Researcher: The target is a bacterial PH domain protein from Kurthia, with this sequence: MDIYAQEALYKTLLPHEKIEYSLNGLHADEKMNRLFKCSTLVAATTEHIYLCMTDDESYQIRSISYEQIEAIYQRNRVLSGREIIILTKNKRYSISHIEEANLHHFMQFVQSAWKKKSAYRLFQEQESEETGA

The starting design is a 93-residue minibinder: NLERRIERVDRLIREAIAEAGLPPVRSAEVVDPGDGVTDLQMVYSPALEIVPEFRGRHLDLSLGMLPVNDESQRIIDALEPRLRAIAERINAE

Structure prediction before any mutation:
């Protein structure tokens, strides 16, 4: 786990946000080519999934709220290794080469949090449509 | 040719599922995303997904389950070696 990535991520968290699970993998370029993979710390809270991508001299942190997620699932590629897919309206995130033993606990947590946020958002949208245009 | 490879892989996967003691596959769908990868999505009800990916002659298989828990992980662990053997065999031909 990259100490710089962890420290940068800690500064990005909302005031009461707490990292419940984290894992490491490689971020793959799904559409252009797969030669450029960055070391990526994936951290889950009750509100967001954070991707902290590290290059030799830089960090890039992406915050993904569960409200943005259209699908999140695990793939175990029998030749290529374990992978998480996060699909949003704008982008497909693939984090590959995940070796941590806690991957299924991570997935249980994020899928539960995602379902709670998705159900809540749908409920609020239905109430809005009932009251007006 | 690709169609015959898909049919053969589909049959081998269904045999592996049966040998692992799992219920039959509910559905299968060929997906072509237009980038030279052809997927056959097989949905084992309610939670098992197996996706063969063909890149030319090269085959890889991915296996996913919802929910992700200790029982689904045991199913993955049991099925994964059989799926790996299928991919290795097909790729060696």
């Amino acid at each position: 786990m990259d100490i710089y990535a962890q420290e940068a991520l800690y500064k990005t968290l909302l005031p009461h946000e707490k990292i419940e699970y984290s894992l490491n993998g490689l971020h793959a370029d799904e559409k252009m080519n797969r030669l450029f993979k960055c070391s990526t710390l994936v951290a889950a809270t009750t509100e967001h999934i954070y991707l902290c991508m590290t290059d030799d001299e830089s960090y890039q942190i992406r915050s993904i709220s569960y409200e943005q997620i259209e699908a999140i699932y695990q793939r175990n590629r029998v030749l290529s290794g374990r992978e998480i897919i996060i699909l949003t309206k704008n982008k497909r995130y693939s984090i590959s080469h995940i070796e941590e033993a806690n991957l299924h606990h991570f997935m249980q947590f994020v899928q539960s949090a995602w379902k709670k946020k998705s159900a809540y958002r749908l409920f609020q949208e239905q109430e809005s449509e009932e009251t007006g245009a | 040719n690709l169609e015959r490879r898909i049919e053969r892989v589909d049959r081998l996967i269904r045999e592996a599922i049966a040998e692992a003691g799992l219920p039959p596959v509910r559905s299968a769908e060929v997906v072509d995303p237009g980038d030279g990868v052809t997927d056959l999505q097989m949905v084992y009800s309610p939670a098992l997904e197996i996706v063969p990916e063909f890149r030319g002659r090269h085959l890889d298989l991915s296996l996913g389950m919802l929910p992700v828990n200790d029982e689904s992980q045991r199913i993955i662990d049991a099925l994964e070696p059989r799926l790996r053997a299928i991919a290795e065999r097909i790729n060696a031909e």

How does it sit on the target?

Modeller: All structures and binding outcomes here are computed estimates, not measurements. The binder's fourth strand pairs with a target strand, with backbone hydrogen bonds from binder Leu61 and Leu63 to target Val78 and Asn76. Binder Asp60, Arg84 and Ala87 gather around the target's Val78 and Leu79 loop, while binder Glu53 forms salt bridges with target Arg75 and Arg77. Further along, binder Leu66 and Val68 rest against a target helix carrying His104, Met107 and Gln111.

Researcher: What does changing binder Leu61 to Ile do? The leucine both bonds with and leans on target Val78.

Modeller: The modelled interface improves, and this variant becomes the parent sequence, the base for further changes. Ile61 keeps the backbone bond but loses the side-chain contact, while binder Leu66 now meets target Tyr73. Isoleucine branches close to the backbone and suits strands, so it may steady the pairing.

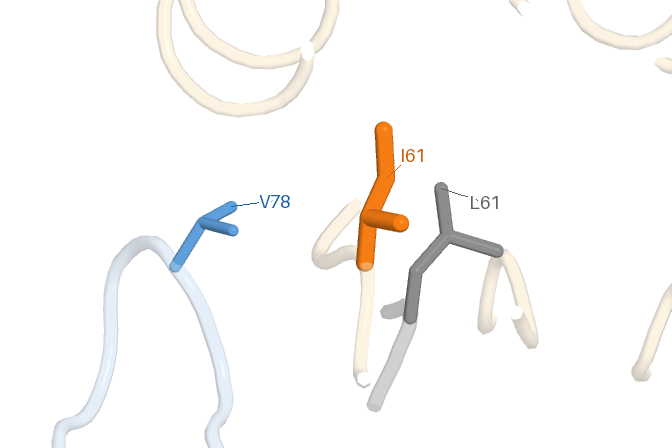
Leu61 to Ile beside target Val78, with the old side chain gray, the new one orange and the target blue. Here and below, any dashes link polar atoms that lie close in one sampled model; the text goes by what most predictions agree on, which may be fewer bonds.

Researcher: What about Asp60 to Asn with Leu66 to Ala? Asp60, on the fourth strand, hydrogen-bonds to the target backbone from Val78 to Ser80, and Leu66, in a loop, touches target Tyr73.

Modeller: Predicted binding is about unchanged, so the parent sequence stays. Asn60 holds target Leu79 and the Ser80 side chain but loses the other backbone bonds, and binder Ser62 loses a hydrogen bond to target Arg75. Ala66 still reaches target Tyr73. The surviving contacts apparently suffice.

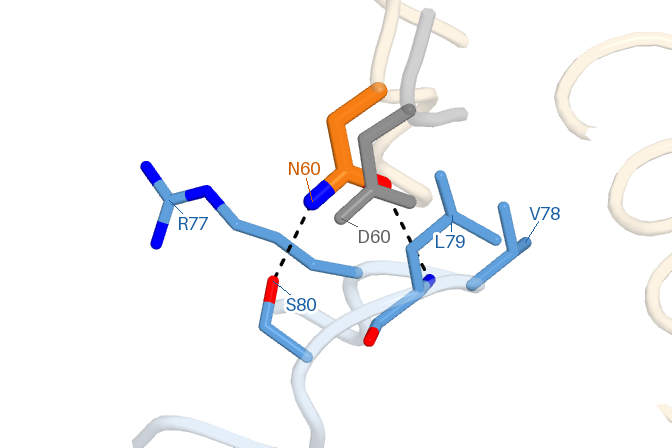
Asp60 to Asn, with target Arg77, Val78, Leu79 and Ser80.

Researcher: Take His58 to Val with Gln73 to Ser. His58, on the fourth strand, grazes target Leu79, and Gln73, on the second helix, lies against target His104.

Modeller: That variant scores far below the parent sequence. Val58 has no stable target contact, Ser73 scarcely reaches the histidine, and binder Ser62 and Glu80 lose hydrogen bonds to target Arg75 and Asn76. Serine may be too short here, but either change could be responsible.

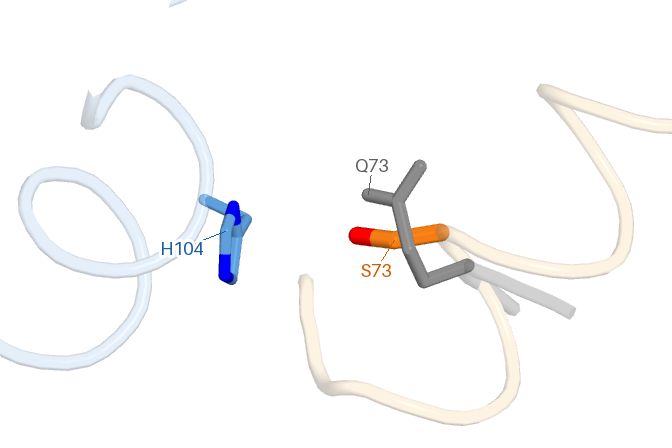
Gln73 to Ser, next to target His104.

Researcher: Binder Asp70, on the same helix, lightly touches target His104 and Gln108. How does Asp70 to Leu fare?

Modeller: Predicted binding is greatly reduced, and the binder cannot be placed reliably, so there are no new contacts to interpret. A hydrophobic side chain may be a poor match for those polar neighbours.

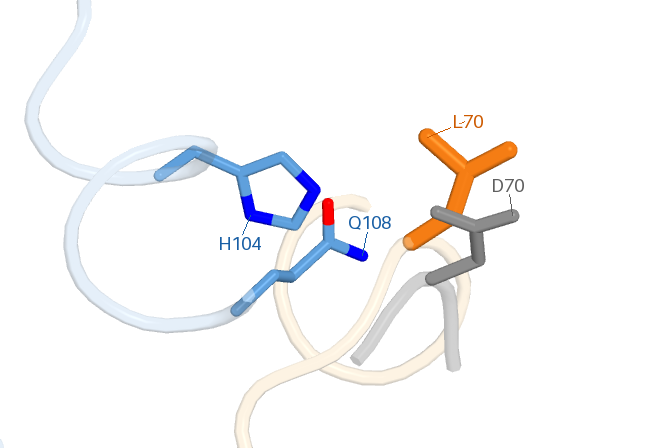
Asp70 to Leu, with the variant laid onto the earlier design's pose near target His104 and Gln108.

Researcher: And Gly64 to Val? This glycine in the pairing strand only brushes target Gln74 and Arg75.

Modeller: The variant is predicted to bind more tightly and becomes the parent sequence. Val64 settles against target Tyr73 and Arg75. Binder Asp60 gains contact with target Arg77, while binder Ser62 loses that contact and its hydrogen bond to target Arg75. Valine probably fills space that glycine leaves empty, and may stiffen the strand.

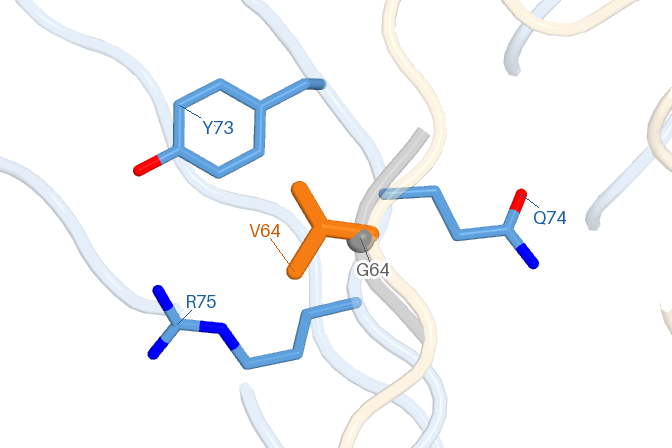
Gly64 to Val, among target Tyr73, Gln74 and Arg75.

Researcher: Suppose Val64 to Ile comes with Ala87 to Arg. The valine touches target Tyr73 and Arg75, and the alanine, on the second helix, touches target Leu79.

Modeller: The modelled interface deteriorates sharply, and the binder adopts a different pose. Ile64 now lies against target Arg77 and Leu79, while Arg87 has no lasting partner. A long, charged residue may not suit the hydrophobic loop, though this pair cannot separate that from the extra bulk at binder position 64.

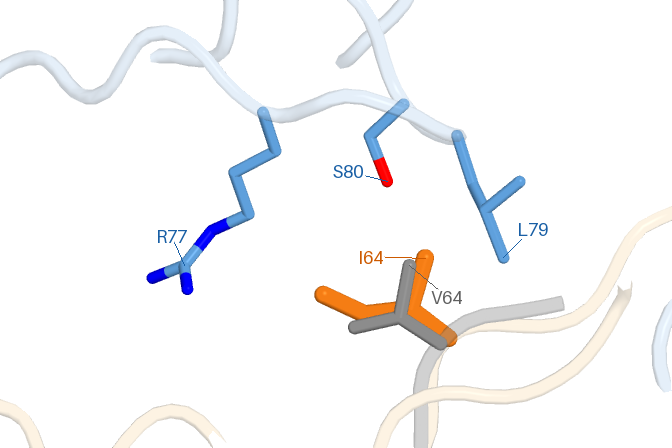
Val64 to Ile, with the old binder laid onto the new pose near target Arg77, Leu79 and Ser80.

Researcher: Binder Met65 pairs its backbone with target Gln74 and lays its side chain against it. What happens with Met65 to Asn?

Modeller: It comes out behind in the prediction. The backbone bond survives, but the side-chain contact goes. Methionine's long, flexible chain likely covers surface that the shorter, polar asparagine cannot.

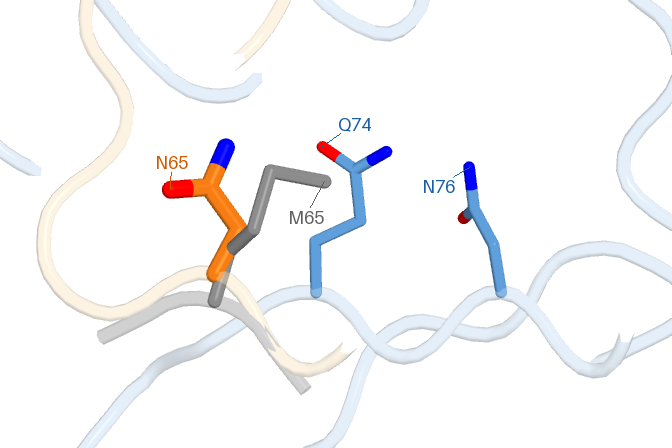
Met65 to Asn, with target Gln74 and Asn76.

Researcher: What about Ala87 to Lys alone, where the alanine meets target Leu79?

Modeller: It scores far below the parent sequence, with no trustworthy pose. Placing a charge against the target's hydrophobic loop is probably costly, which would also fit the variant carrying arginine here.

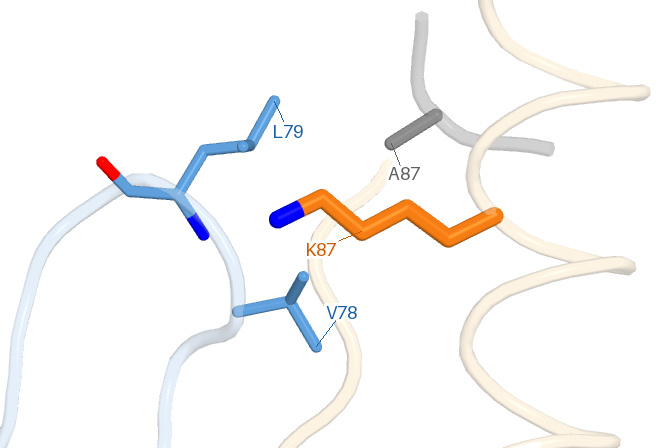
Ala87 to Lys, with target Val78 and Leu79.

Researcher: Back on the pairing strand, how does Val64 to Ser compare, given the valine's contacts with target Tyr73 and Arg75?

Modeller: This variant is predicted to bind more weakly. Ser64 still touches the tyrosine and hydrogen-bonds to the arginine, and binder Ser62 regains contact with target Arg77. Valine's nonpolar bulk and strand preference seem to be worth more than the added hydrogen bond.

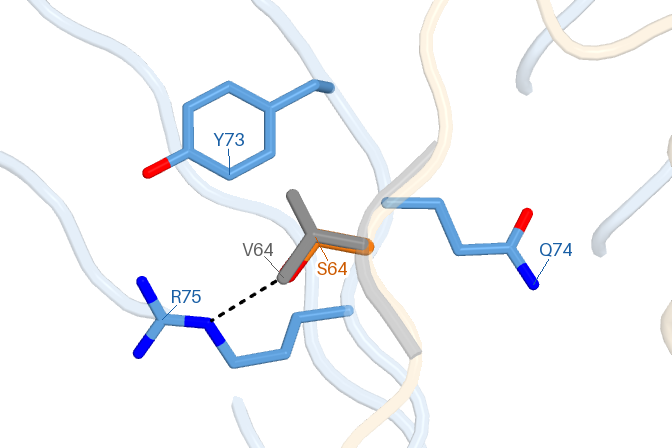
Val64 to Ser, beside target Tyr73, Gln74 and Arg75.

Researcher: Consider Met65 to Thr with Ala87 to Leu. The old residues rest on target Gln74 and Leu79, respectively.

Modeller: Predicted binding is reduced. Thr65 keeps only the backbone bond, while Leu87 touches target Val78 and Leu79. Binder Val68 and Leu83 gain contacts with target Gln74 and Val78, but binder Asp60 loses target Arg77 and the Ser80 backbone, and binder Leu66 leaves target Tyr73. Losing methionine is a plausible cause, as with asparagine, though it is not isolated here.

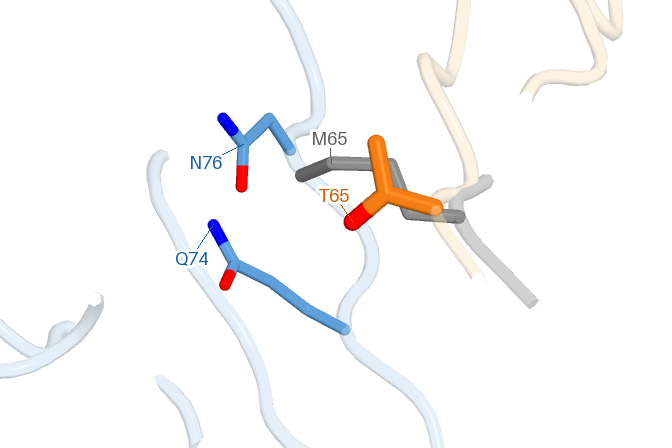
Met65 to Thr, near target Gln74 and Asn76.

Researcher: Binder Asp39, on the second strand, has no consistent contact with the target. What does Asp39 to Glu do?

Modeller: It scores about level with the parent sequence and is not kept. Glu39 finds no partner either, as one might expect when the charge is preserved away from the interface.

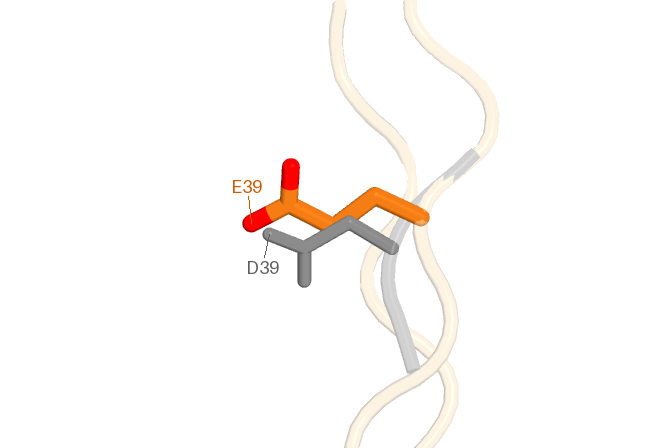
Asp39 to Glu, with no target residue close enough to be drawn.

Researcher: How about Asp60 to Tyr with Ser62 to Asp? Asp60 touches target Arg77 and hydrogen-bonds along target Val78 to Ser80, while Ser62, on the same binder strand, meets target Arg75.

Modeller: The modelled interface deteriorates. Asp62 touches both arginines and forms a salt bridge with target Arg77, but Tyr60 makes no steady contact, and binder Arg84 stops leaning on target Val78. The salt bridge probably cannot repay the loss of a small polar group that fits against the loop backbone.

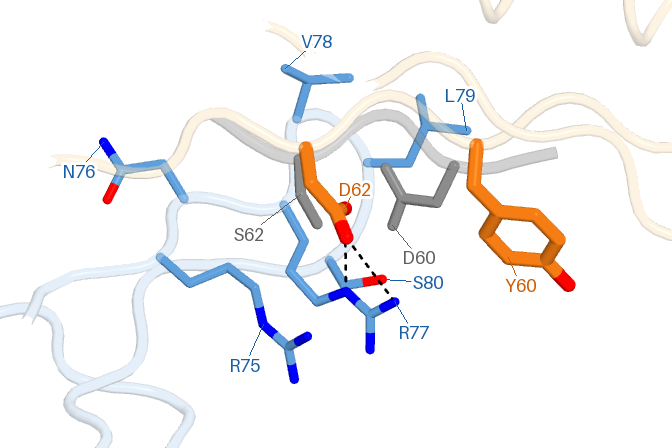
Asp60 to Tyr and Ser62 to Asp, along target residues Arg75 to Ser80.

Researcher: Binder Glu53, on the third strand, has a salt bridge to target Arg77. What follows from Glu53 to Asp?

Modeller: Predicted binding is essentially unchanged, and the parent sequence stands. Asp53 keeps the salt bridge, although binder Asp60 loses its contact with that arginine. Either acid seems long enough to reach this flexible partner.

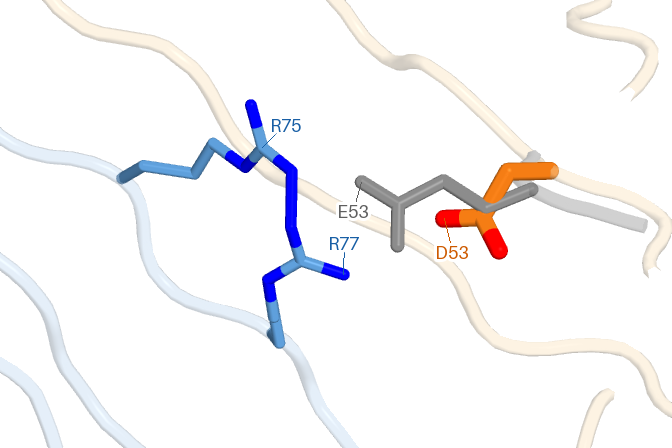
Glu53 to Asp, with target Arg75 and Arg77.

Researcher: And Arg84 to Ile? From the second helix, the arginine lies against target Val78 and hydrogen-bonds to its backbone.

Modeller: The two come out roughly even in the prediction, so arginine stays. Ile84 keeps the nonpolar contact without the hydrogen bond, suggesting that covering the valine may be enough.

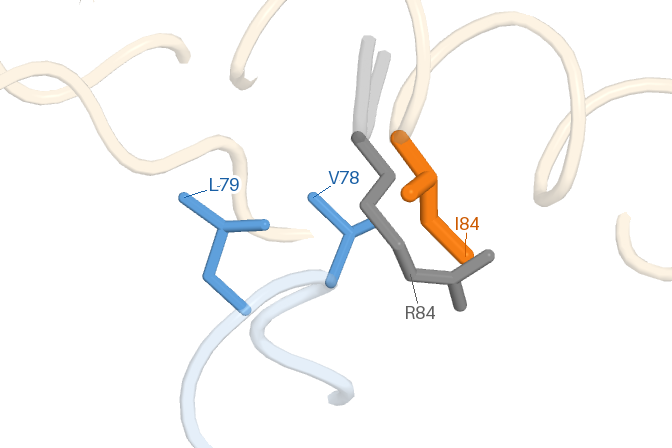
Arg84 to Ile, beside target Val78 and Leu79.

Researcher: What about Pro67 to Asn with Leu83 to Phe? The loop proline just skims target Gln111, and the leucine, on the second helix, just skims target Val78.

Modeller: This variant comes out ahead in the prediction and becomes the parent sequence. Asn67 hydrogen-bonds to target Lys115, while Phe83 remains only marginally in touch with target Val78. The new bond and a loop freed from proline's constraint are plausible reasons, but neither change can be credited separately.

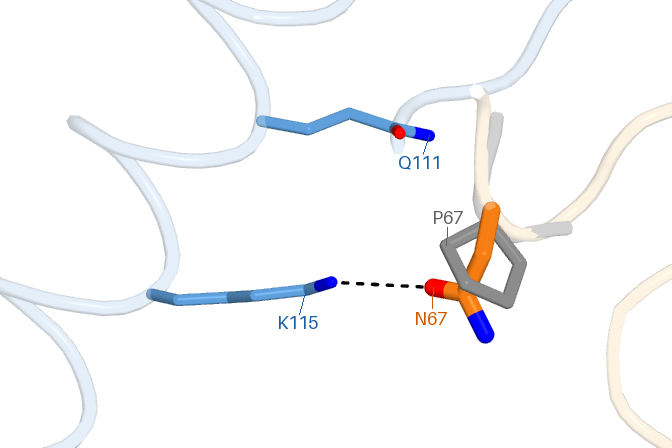
Pro67 to Asn, with target Gln111 and Lys115.

Researcher: On that parent sequence, what does Ala87 to Leu do by itself? The alanine still sits against target Leu79.

Modeller: Predicted binding hardly moves, and alanine is retained. Leu87 reaches target Val78 as well as Leu79, while binder Asp60 loses contact with target Arg77. There seems to be room for a larger nonpolar residue, which points to charge or length as the trouble with lysine, and to threonine in the earlier pair with leucine.

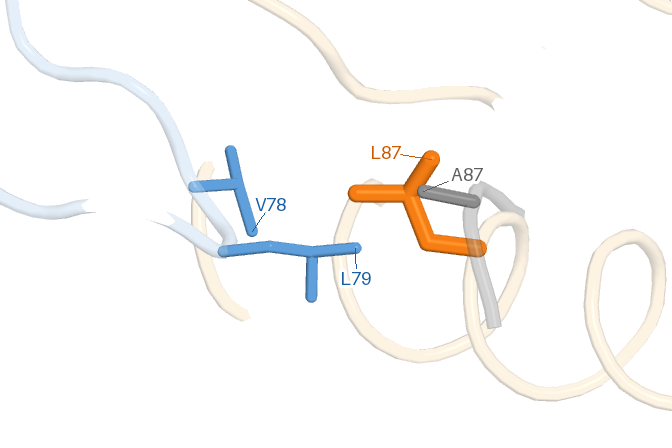
Ala87 to Leu, next to target Val78 and Leu79.

Researcher: Binder Gln73 rests against target His104. How does Gln73 to Glu compare?

Modeller: It scores about the same and is not carried forward. Glu73 has nearly the same shape and keeps the contact. Reach may matter more than charge here, consistent with the variant containing the shorter serine.

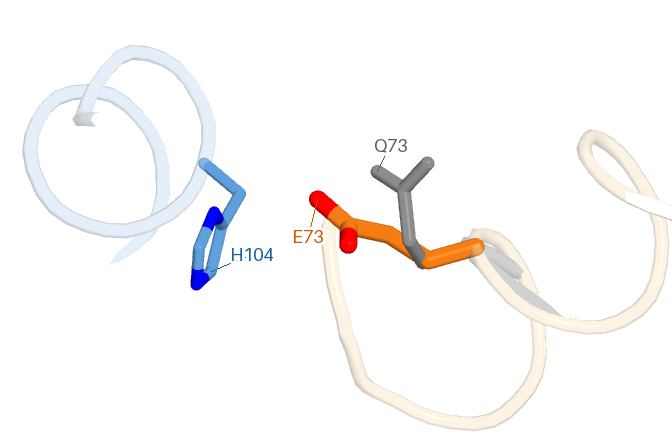
Gln73 to Glu, beside target His104.

Researcher: What of Arg84 to Tyr, replacing the arginine that covers target Val78 and bonds to its backbone?

Modeller: Predicted binding is about unchanged, so the parent sequence remains. Tyr84 loses the hydrogen bond but spreads over target Val78 and Leu79, and binder Glu53 gains close contact with target Arg77. As with isoleucine, nonpolar coverage appears to be an adequate substitute.

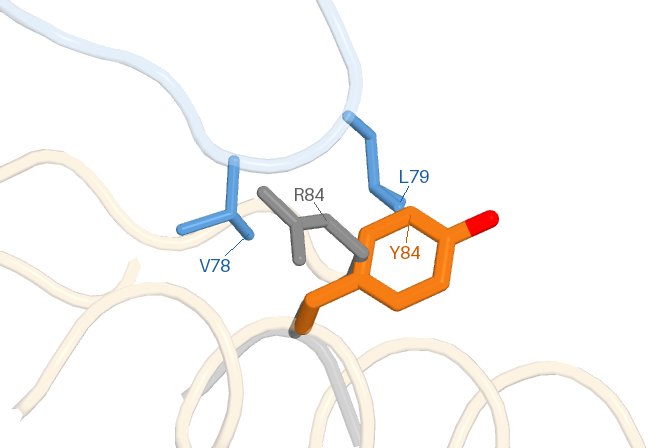
Arg84 to Tyr, with target Val78 and Leu79.

Researcher: Which design ranks highest overall?

Modeller: The one carrying Leu61 to Ile, Gly64 to Val, Pro67 to Asn and Leu83 to Phe. It scores far above the starting design, and its interface is predicted with confidence.

Its sequence is: NLERRIERVDRLIREAIAEAGLPPVRSAEVVDPGDGVTDLQMVYSPALEIVPEFRGRHLDISLVMLNVNDESQRIIDALEPRFRAIAERINAE

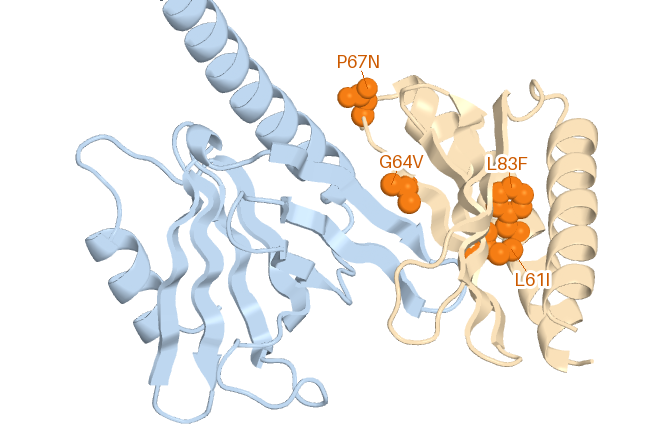
The whole final complex, with the target pale blue, the binder pale orange and the side chains that differ from the start as orange spheres.

Researcher: So what does this target want from a binder?

Modeller: The predictions favor a strand whose positions 61, 63 and 65 pair with the backbone of target Val78, Asn76 and Gln74. Along that strand they prefer isoleucine to leucine at 61, valine to glycine or serine at 64, and methionine at 65. Around the target's Val78 and Leu79 loop, they favor a small hydrogen-bonding residue at binder position 60, nonpolar coverage from 84, and alanine or leucine at 87. Either acid at binder position 53 serves target Arg77.

Facing the target helix, the favored binder has Asn67 bonding to target Lys115, nonpolar Val68 against target Met107, and Asp70 and Gln73 meeting target His104, with glutamate also tolerated at 73. The predictions argue against long, positively charged residues at binder position 87, leucine at 70 and short polar residues at 65. Less certainly, because the evidence comes from paired changes, they also disfavor a bulky ring at 60 and a shortened side chain at 73.